# Mutating a minibinder against a DUF1653 domain-containing protein

The target is a DUF1653 domain-containing protein from Enterobacterales.

Target sequence: MNEKIEIGSLVFCYLRERYVGRCYGLKTVVEIVQENGLDMYRVTRADCDDEWYPANNLVLAQFPPAGTETKFKVGDHVHCFGTYQNHYTTAHIEHILWSDDGKPEYYITPTDTPWCPVREDAMKLVVEMFVADPDLPVMIF

Starting binder: QLSRAERLRKAAIIAWFVERVRRELEDMDDEEARRRIEEHVGRLASALDAPPEELRRLFSGEVDVDEELERRYL

The two are predicted to dock like this:
């Protein structure tokens, strides 16, 4: 990786060095200190205790190139589905990142797995029904 | 064709879900366990654009998960 992790960087947090690894977080760097010649990174996410990681446990998130159009936007309220078209959650898009093969990957909140992507074809916008003015007839569709 | 970082990330996501499912299944009968495995497989297959059948093997207890993920992704 040529890119430098800085305060404000969004990072995937994963693995203890002895294991294949587990994805543990998708969090923002808020502090960097040197400890015994090694950079240590403090990372945070809303409603989570802060954690400290060395650089080897972090991977910079990749964002879509500037000007890229995506079907959904950060903040969109979406229903999310698994491979069998089964609804498993409804959430808001927190981040839109970029895969190695040039596709958007969506990250949602709230969730207990904020590091697990949702694919574009696995989401639908939540559509709110219009409720007529109380002084007008109510229409139900 | 994936970068090493992306392969590591995918393996780590799968490992987390397999461990979580194992904990969930400790108090379930076989039918509920199978249904719960399929729910996680379906979500994970979609999330990672991966074949459900290959993911299902990792949840089955028939393979060493760390060894299999190392072989597939690392």
């Amino acid at each position: 990786m040529n890119e430098k992790i800085e305060i404000g960087s969004l990072v995937f947090c994963y693995l203890r060095e002895r294991y294949v690894g587990r994805c543990y977080g998708l969090k923002t760097v808020v502090e960097i200190v040197q400890e015994n010649g090694l950079d240590m990174y403090r990372v945070t996410r809303a409603d989570c205790d802060d954690e400290w990681y060395p650089a080897n446990n972090l991977v910079l998130a990749q964002f879509p190139p500037a000007g890229t159009e995506t079907k959904f936007k950060v903040g969109d309220h979406v229903h999310c589905f698994g491979t069998y078209q089964n609804h498993y959650t409804t959430a808001h898009i927190e981040h839109i990142l970029w895969s190695d093969d040039g596709k958007p990957e969506y990250y949602i909140t709230p969730t207990d797995t904020p590091w697990c992507p949702v694919r574009e074809d696995a989401m639908k916008l939540v559509v709110e029904m219009f409720v007529a003015d109380p002084d007008l007839p109510v229409m139900i569709f | 064709q994936l970068s090493r970082a992306e392969r590591l990330r995918k393996a780590a996501i799968i490992a987390w879900f397999v461990e979580r499912v194992r904990r969930e299944l400790e108090d379930m009968d076989d039918e509920e366990a199978r249904r719960r495995i399929e729910e996680h497989v379906g979500r994970l297959a979609s999330a990672l654009d991966a074949p459900p059948e290959e993911l299902r093997r990792l949840f089955s207890g028939e393979v060493d998960v760390d060894e299999e993920l190392e072989r597939r992704y690392l």

All structures and binding changes here are computed predictions, not laboratory measurements.

## R9K/K10R

Problem: Is the R9K/K10R mutant predicted to be a weaker or stronger partner than the starting binder?

Solution: Stronger, and it becomes the working design. In helix 1, K9 keeps the arginine's salt bridge to target E105, hydrogen bond to Y107 and contact with F12, and adds contact with Y14. Binder A12 also settles against target Y14. R10 lies near the like charge of target R119, so position 9 seems the likelier contributor.

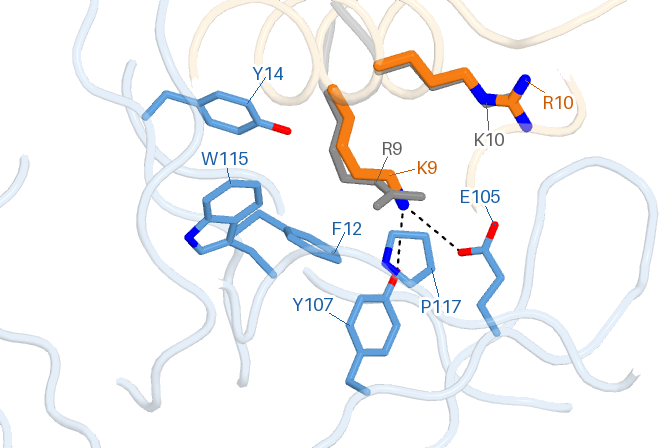
R9K/K10R near target F12, Y14, E105 and Y107, with old side chains gray, new ones orange and target residues blue. Dashes in these pictures mark polar contacts in a single prediction; a bond that most other predictions lack is treated as absent in the text.

## L2H/G42D

Problem: Is it correct that L2H/G42D outperforms the working design in modelled binding?

Solution: Correct, and both mutations are carried forward. Near the N-terminus, H2 hydrogen-bonds to target D101, where leucine only grazed D100. In helix 2, D42 keeps glycine's backbone-to-backbone bond with target T83, rests against G82 and Y84, and hydrogen-bonds to N86 and the backbone of T83 and Y84. A short carboxylate is well suited to accepting bonds from a loop's amides.

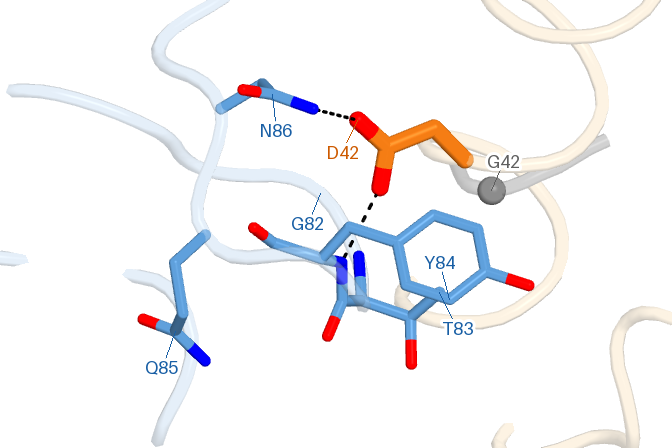
G42D beside target G82, T83, Y84 and N86.

## I13K/R43A

Problem: Does I13K/R43A push the predicted affinity up or down?

Solution: Far down, with no reliable bound structure. I13 in helix 1 lightly touches target W115, C116 and P117, a nonpolar patch ill suited to lysine. R43 in helix 2 lies against target Y88 and hydrogen-bonds to T113, beyond an alanine's reach. Either mutation could be responsible.

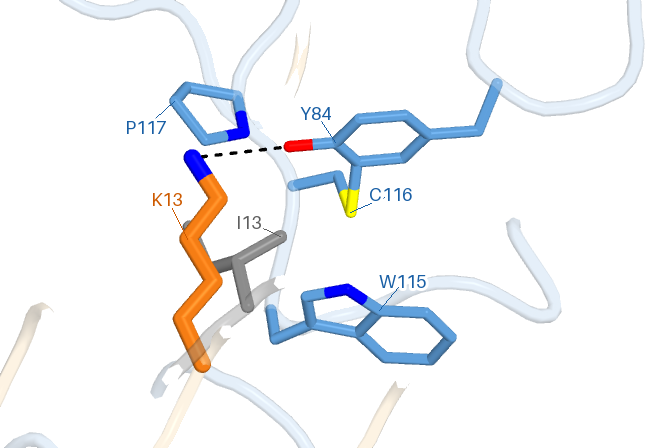
I13K near target W115, C116 and P117.

## D27N/E39D

Problem: Does D27N/E39D make a weaker or stronger partner in the model?

Solution: Stronger, so this mutant becomes the working design. Neither position 27 in helix 1 nor 39 in helix 2 touches the target steadily, before or after. Binder S3 and E6 regain contacts with target D100, but there is no direct explanation for the gain.

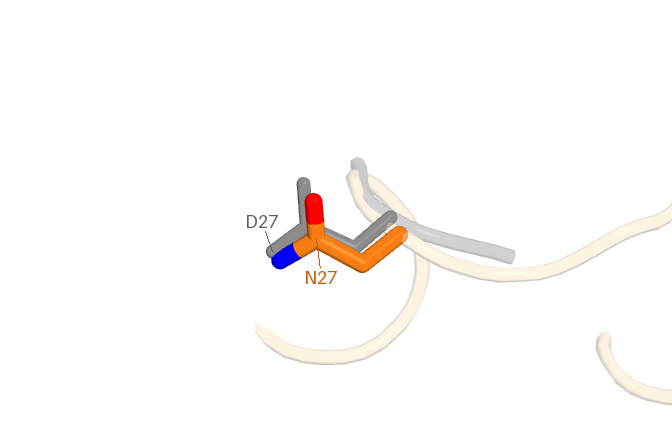
D27N, with no target residue close enough to draw.

## D42G/R56Y

Problem: Is D42G/R56Y expected to outperform the working design?

Solution: No, it underperforms badly. Y56 in helix 3 preserves arginine's hydrogen bond to target Y84. G42 still bonds to target T83 but gives up aspartate's contacts with G82, Y84 and N86, the more probable cause.

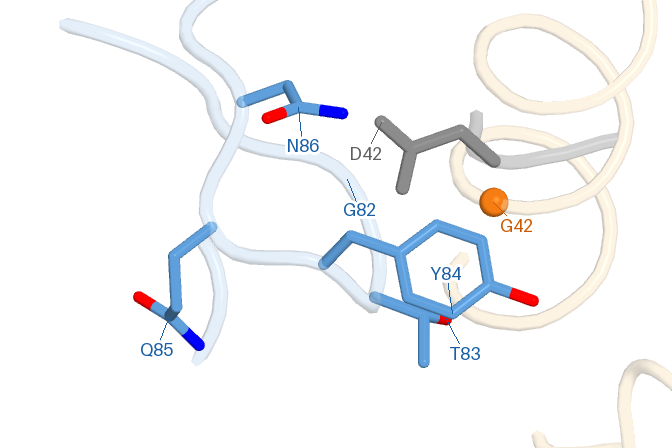
D42G beside target G82, T83, Y84 and N86.

## V41I/D42G

Problem: Which way does V41I/D42G move the computed affinity?

Solution: Sharply down. In helix 2, I41 brushes target Y84, where valine had no steady contact. That seems a poor substitute for the hydrogen bonds lost with D42, and binder A45 and S46 also stop nestling against target T83.

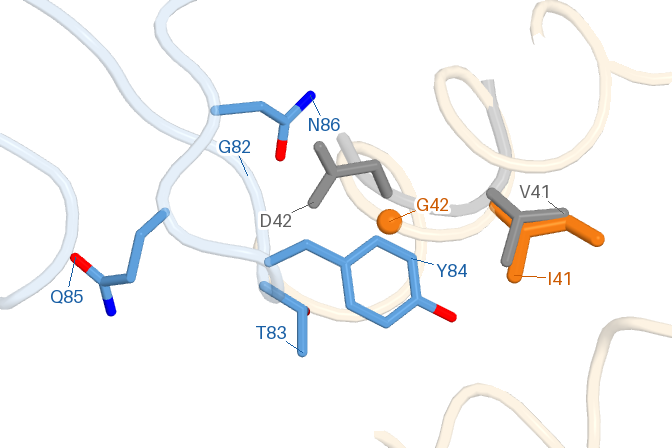
V41I/D42G near target T83, Y84 and N86.

## Q1L/R35Q

Problem: Is Q1L/R35Q a weaker or stronger predicted partner?

Solution: Apparently neither, and the working design stays. The N-terminal residue and position 35 in helix 2 make no lasting target contact in either form, which fits the unchanged outcome.

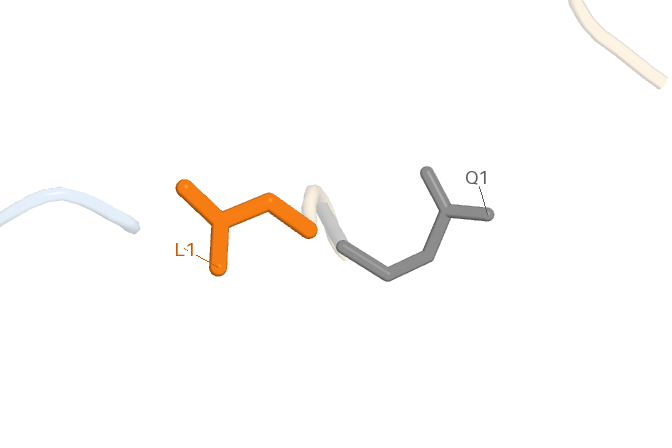
Q1L, with no target residue within drawing range.

## E38D/D42G

Problem: Is it correct that E38D/D42G beats the working design in predicted binding?

Solution: Incorrect; it falls far short. Either acid at position 38 in helix 2 only skims target Y84, while G42 again forfeits the bonds to target Y84 and N86. Three different companion mutations give the same large drop with D42G, strongly suggesting that the aspartate matters.

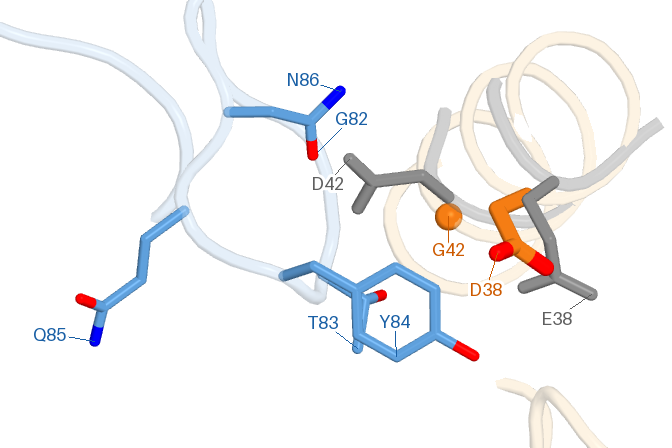
E38D/D42G near target T83, Y84 and N86.

## R22Q/R56Y

Problem: Does R22Q/R56Y raise or lower the modelled affinity?

Solution: Neither, it seems, so it is not kept. Binder position 22 in helix 1 has no steady target contact either way, and Y56 again maintains the hydrogen bond to target Y84. This tolerance points further to D42G as the trouble in D42G/R56Y.

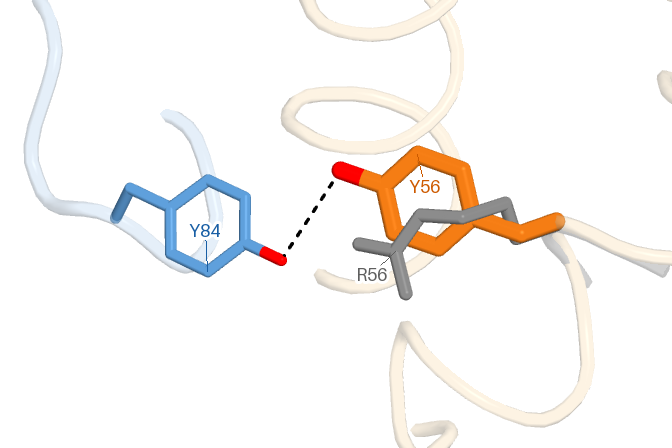
R56Y beside target Y84.

## A5V/A12L

Problem: Is A5V/A12L computed to be a weaker or stronger partner?

Solution: Weaker. In helix 1, A12 fits against target Y14, R22 and C23, but L12 retains only Y14. Position 5 trades glancing contact with target Y14 and V59 for D100. The binder shifts, and its K9 loses the bond to target Y107. Extra bulk plausibly dislodges the helix.

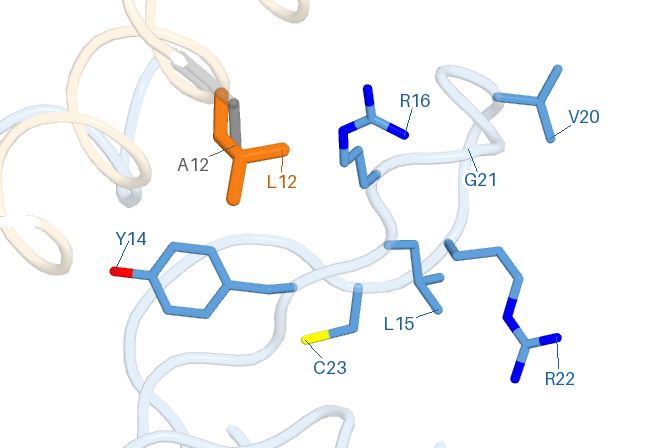
A12L among target Y14, V20, R22 and C23.

## S46E/A47L

Problem: Does S46E/A47L outperform the working design in the prediction?

Solution: No, it does far worse. In helix 2, S46 sits against target G82 and T83 and bonds through its backbone to R119, while A47 lies near C116, P117 and R119. E46 merely grazes target R119, and L47 target Y84. The binder moves, breaking the salt bridge from its R20 to target D112. There is probably too little room for these larger residues.

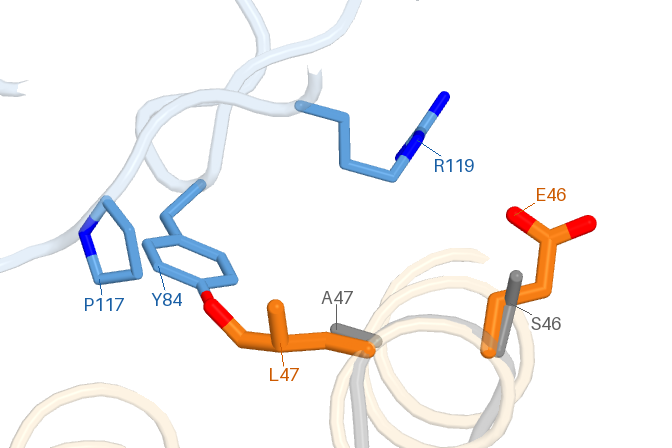
S46E/A47L near target Y84, P117 and R119, with the old binder laid onto the new pose.

## S3A/E6Q

Problem: Does S3A/E6Q send the expected affinity up or down?

Solution: Steeply down. Q6 in helix 1 removes a negative charge near target D100 and E105 and hydrogen-bonds to E105, which looks favorable. However, A3 in the N-terminal loop loses both of serine's hydrogen bonds to target D100. Serine can also cap the start of a helix, so S3A is the likelier cause.

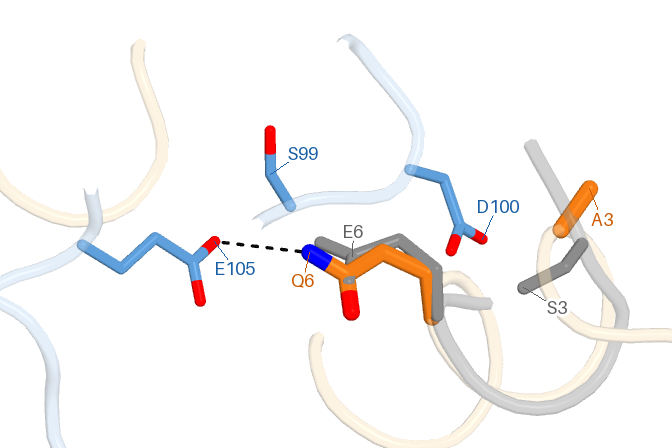
S3A/E6Q near target S99, D100 and E105.

## A12Y/D49N

Problem: Is A12Y/D49N a weaker or stronger partner as modelled?

Solution: Weaker. Like leucine, Y12 keeps target Y14 but loses R22 and C23, again suggesting a site for a small residue. In the loop after helix 2, neutral N49 still touches target R119 but cannot form aspartate's salt bridge. Both losses may contribute.

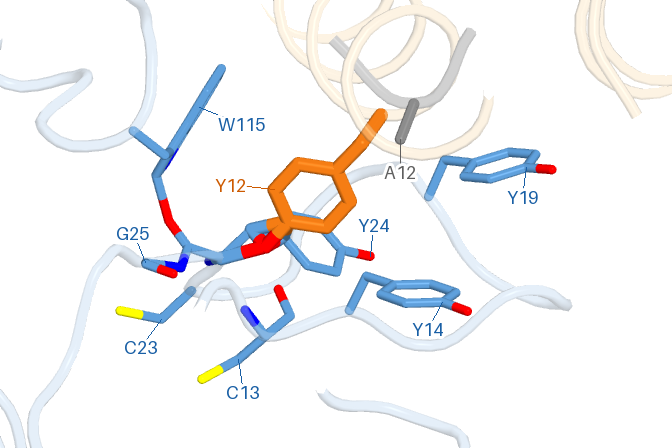
A12Y among target Y14, Y19, C23 and W115.

## A11L/R43S

Problem: Is it correct that A11L/R43S improves on the working design's predicted binding?

Solution: Incorrect; it is far worse and finds no dependable placement. A11 in helix 1 only brushes target V20, and serine is probably too short to replace R43 against target Y88 and T113. Both mutants that shorten R43 fare very poorly, although each carries a second mutation.

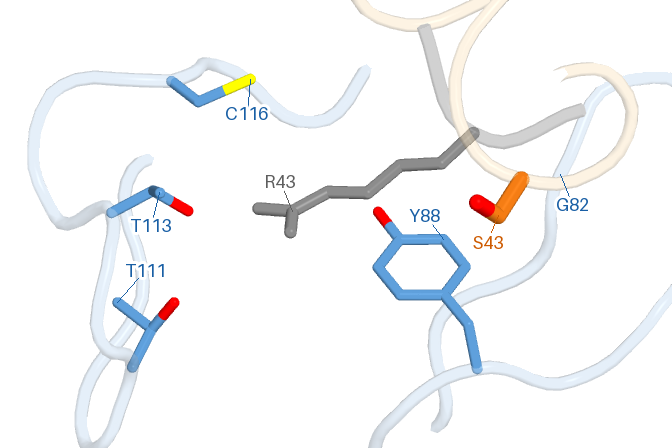
R43S near target Y88 and T113, with the mutant laid onto the earlier design's pose.

## S3K/K9Y

Problem: In which direction does S3K/K9Y shift the predicted affinity?

Solution: Far down, leaving the bound arrangement uncertain. K3 could in principle pair with target D100, but lacks serine's short-range hydroxyl. Y9 has no charge for the salt bridge to target E105 that both arginine and lysine make. Their effects cannot be separated.

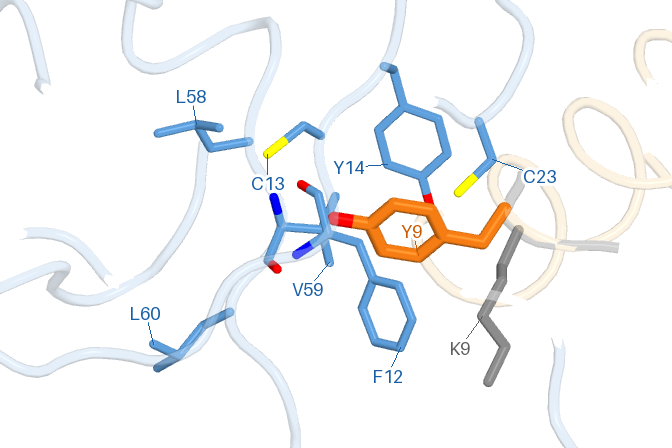
K9Y near target F12, Y14 and V59, with the mutant overlaid on the earlier design's pose.

## S3H/F17I

Problem: Is S3H/F17I expected to be a weaker or stronger partner?

Solution: Much weaker, with no trustworthy complex. Histidine replaces the serine that bonds to target D100. In helix 1, the ring of F17 covers target T113, W115 and C116, a surface that a smaller, branched isoleucine may not span. Either could explain the drop.

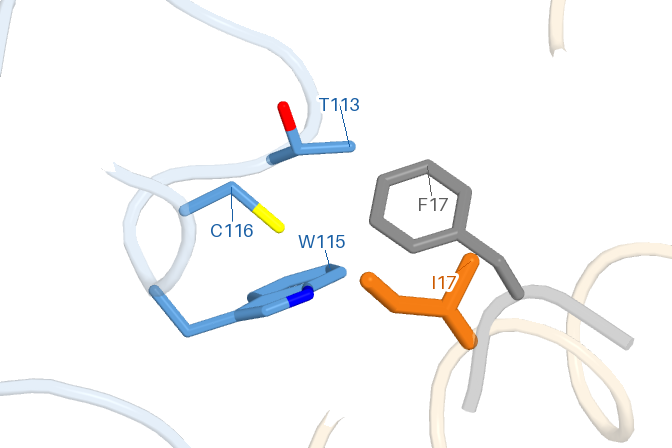
F17I beside target T113, W115 and C116.

## R20Q/A45M

Problem: Does R20Q/A45M outdo the working design in computed binding?

Solution: No, it trails by a wide margin and cannot be docked with confidence. Glutamine lacks the charge that pairs R20 in helix 1 with target D112. A45 in helix 2 rests against target T83, where methionine may be too large.

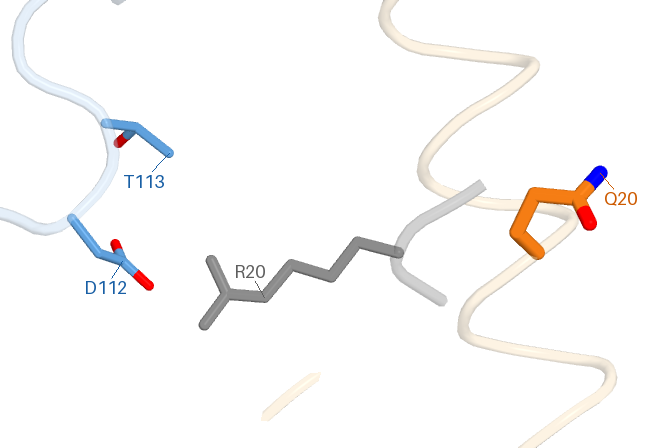
R20Q near target D112 and T113, with the mutant placed on the earlier design's pose.

## D42N/D49G

Problem: Does D42N/D49G move the modelled affinity up or down?

Solution: A long way down, with no clear binding position. N42 keeps aspartate's size but swaps an accepting oxygen for a donor, which may suit the target's T83–N86 loop less well. G49 also removes the side chain that pairs with target R119, so asparagine alone cannot be blamed.

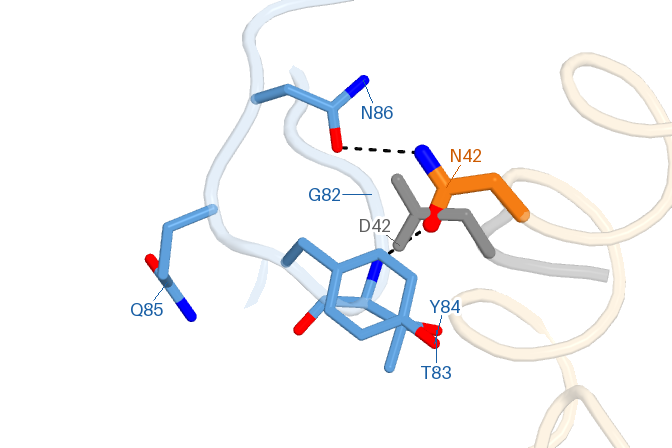
D42N beside target G82, T83, Y84 and N86.

## E19R/S46E

Problem: Is E19R/S46E a weaker or stronger partner in the prediction?

Solution: Far weaker, and no convincing complex emerges. E19 in helix 1 forms salt bridges with target R18 and R22, so arginine would presumably turn attraction into repulsion. E46 may also crowd target G82 and T83, as suspected for S46E/A47L.

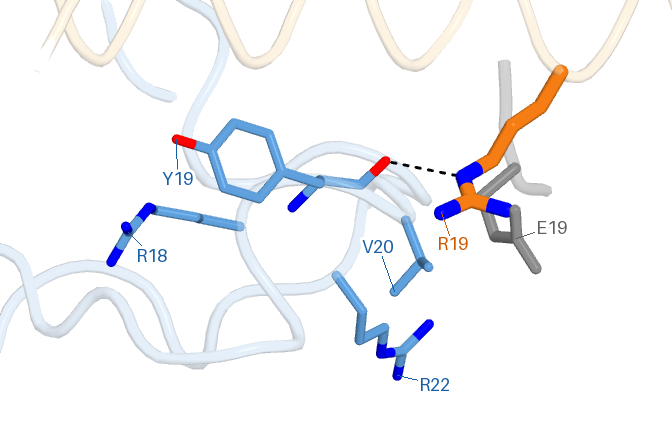
E19R near target R18, V20 and R22.

## The final design

The best design carries L2H/R9K/K10R/D27N/E39D/G42D. It is predicted to bind far better than the starting binder, with a confidently modelled interface.

Final binder: QHSRAERLKRAAIIAWFVERVRRELENMDDEEARRRIEDHVDRLASALDAPPEELRRLFSGEVDVDEELERRYL

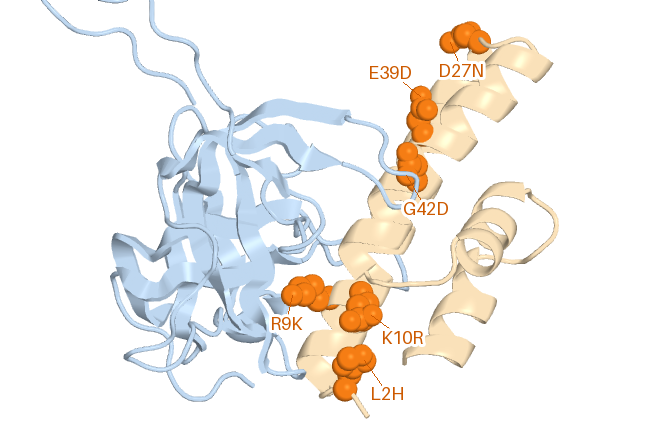
The final complex, with the target pale blue, the binder pale orange and side chains that differ from the start as orange spheres.

## What this target wants

The best-supported preference in the predictions is aspartate at binder position 42, hydrogen-bonding to the target's T83–N86 loop. The rest is inferred from contacts and paired mutations.

The predictions favor complementary charges: binder K9 with target E105, E19 with R18 and R22, R20 with D112, and D49 with R119. They also favor serine at binder position 3 for target D100, and a long arginine at 43 for target Y88 and T113. Binder I13, W16 and F17 supply a nonpolar face around target W115, while L8 meets target Y14. Binder position 56 accepts arginine or tyrosine as a hydrogen-bond partner for target Y84.

Small side chains appear to suit binder positions 12, 45, 46 and 47. The predictions argue against adding bulk there, neutralizing or reversing the paired charges, and stripping away the side chains that hydrogen-bond to the target's loops.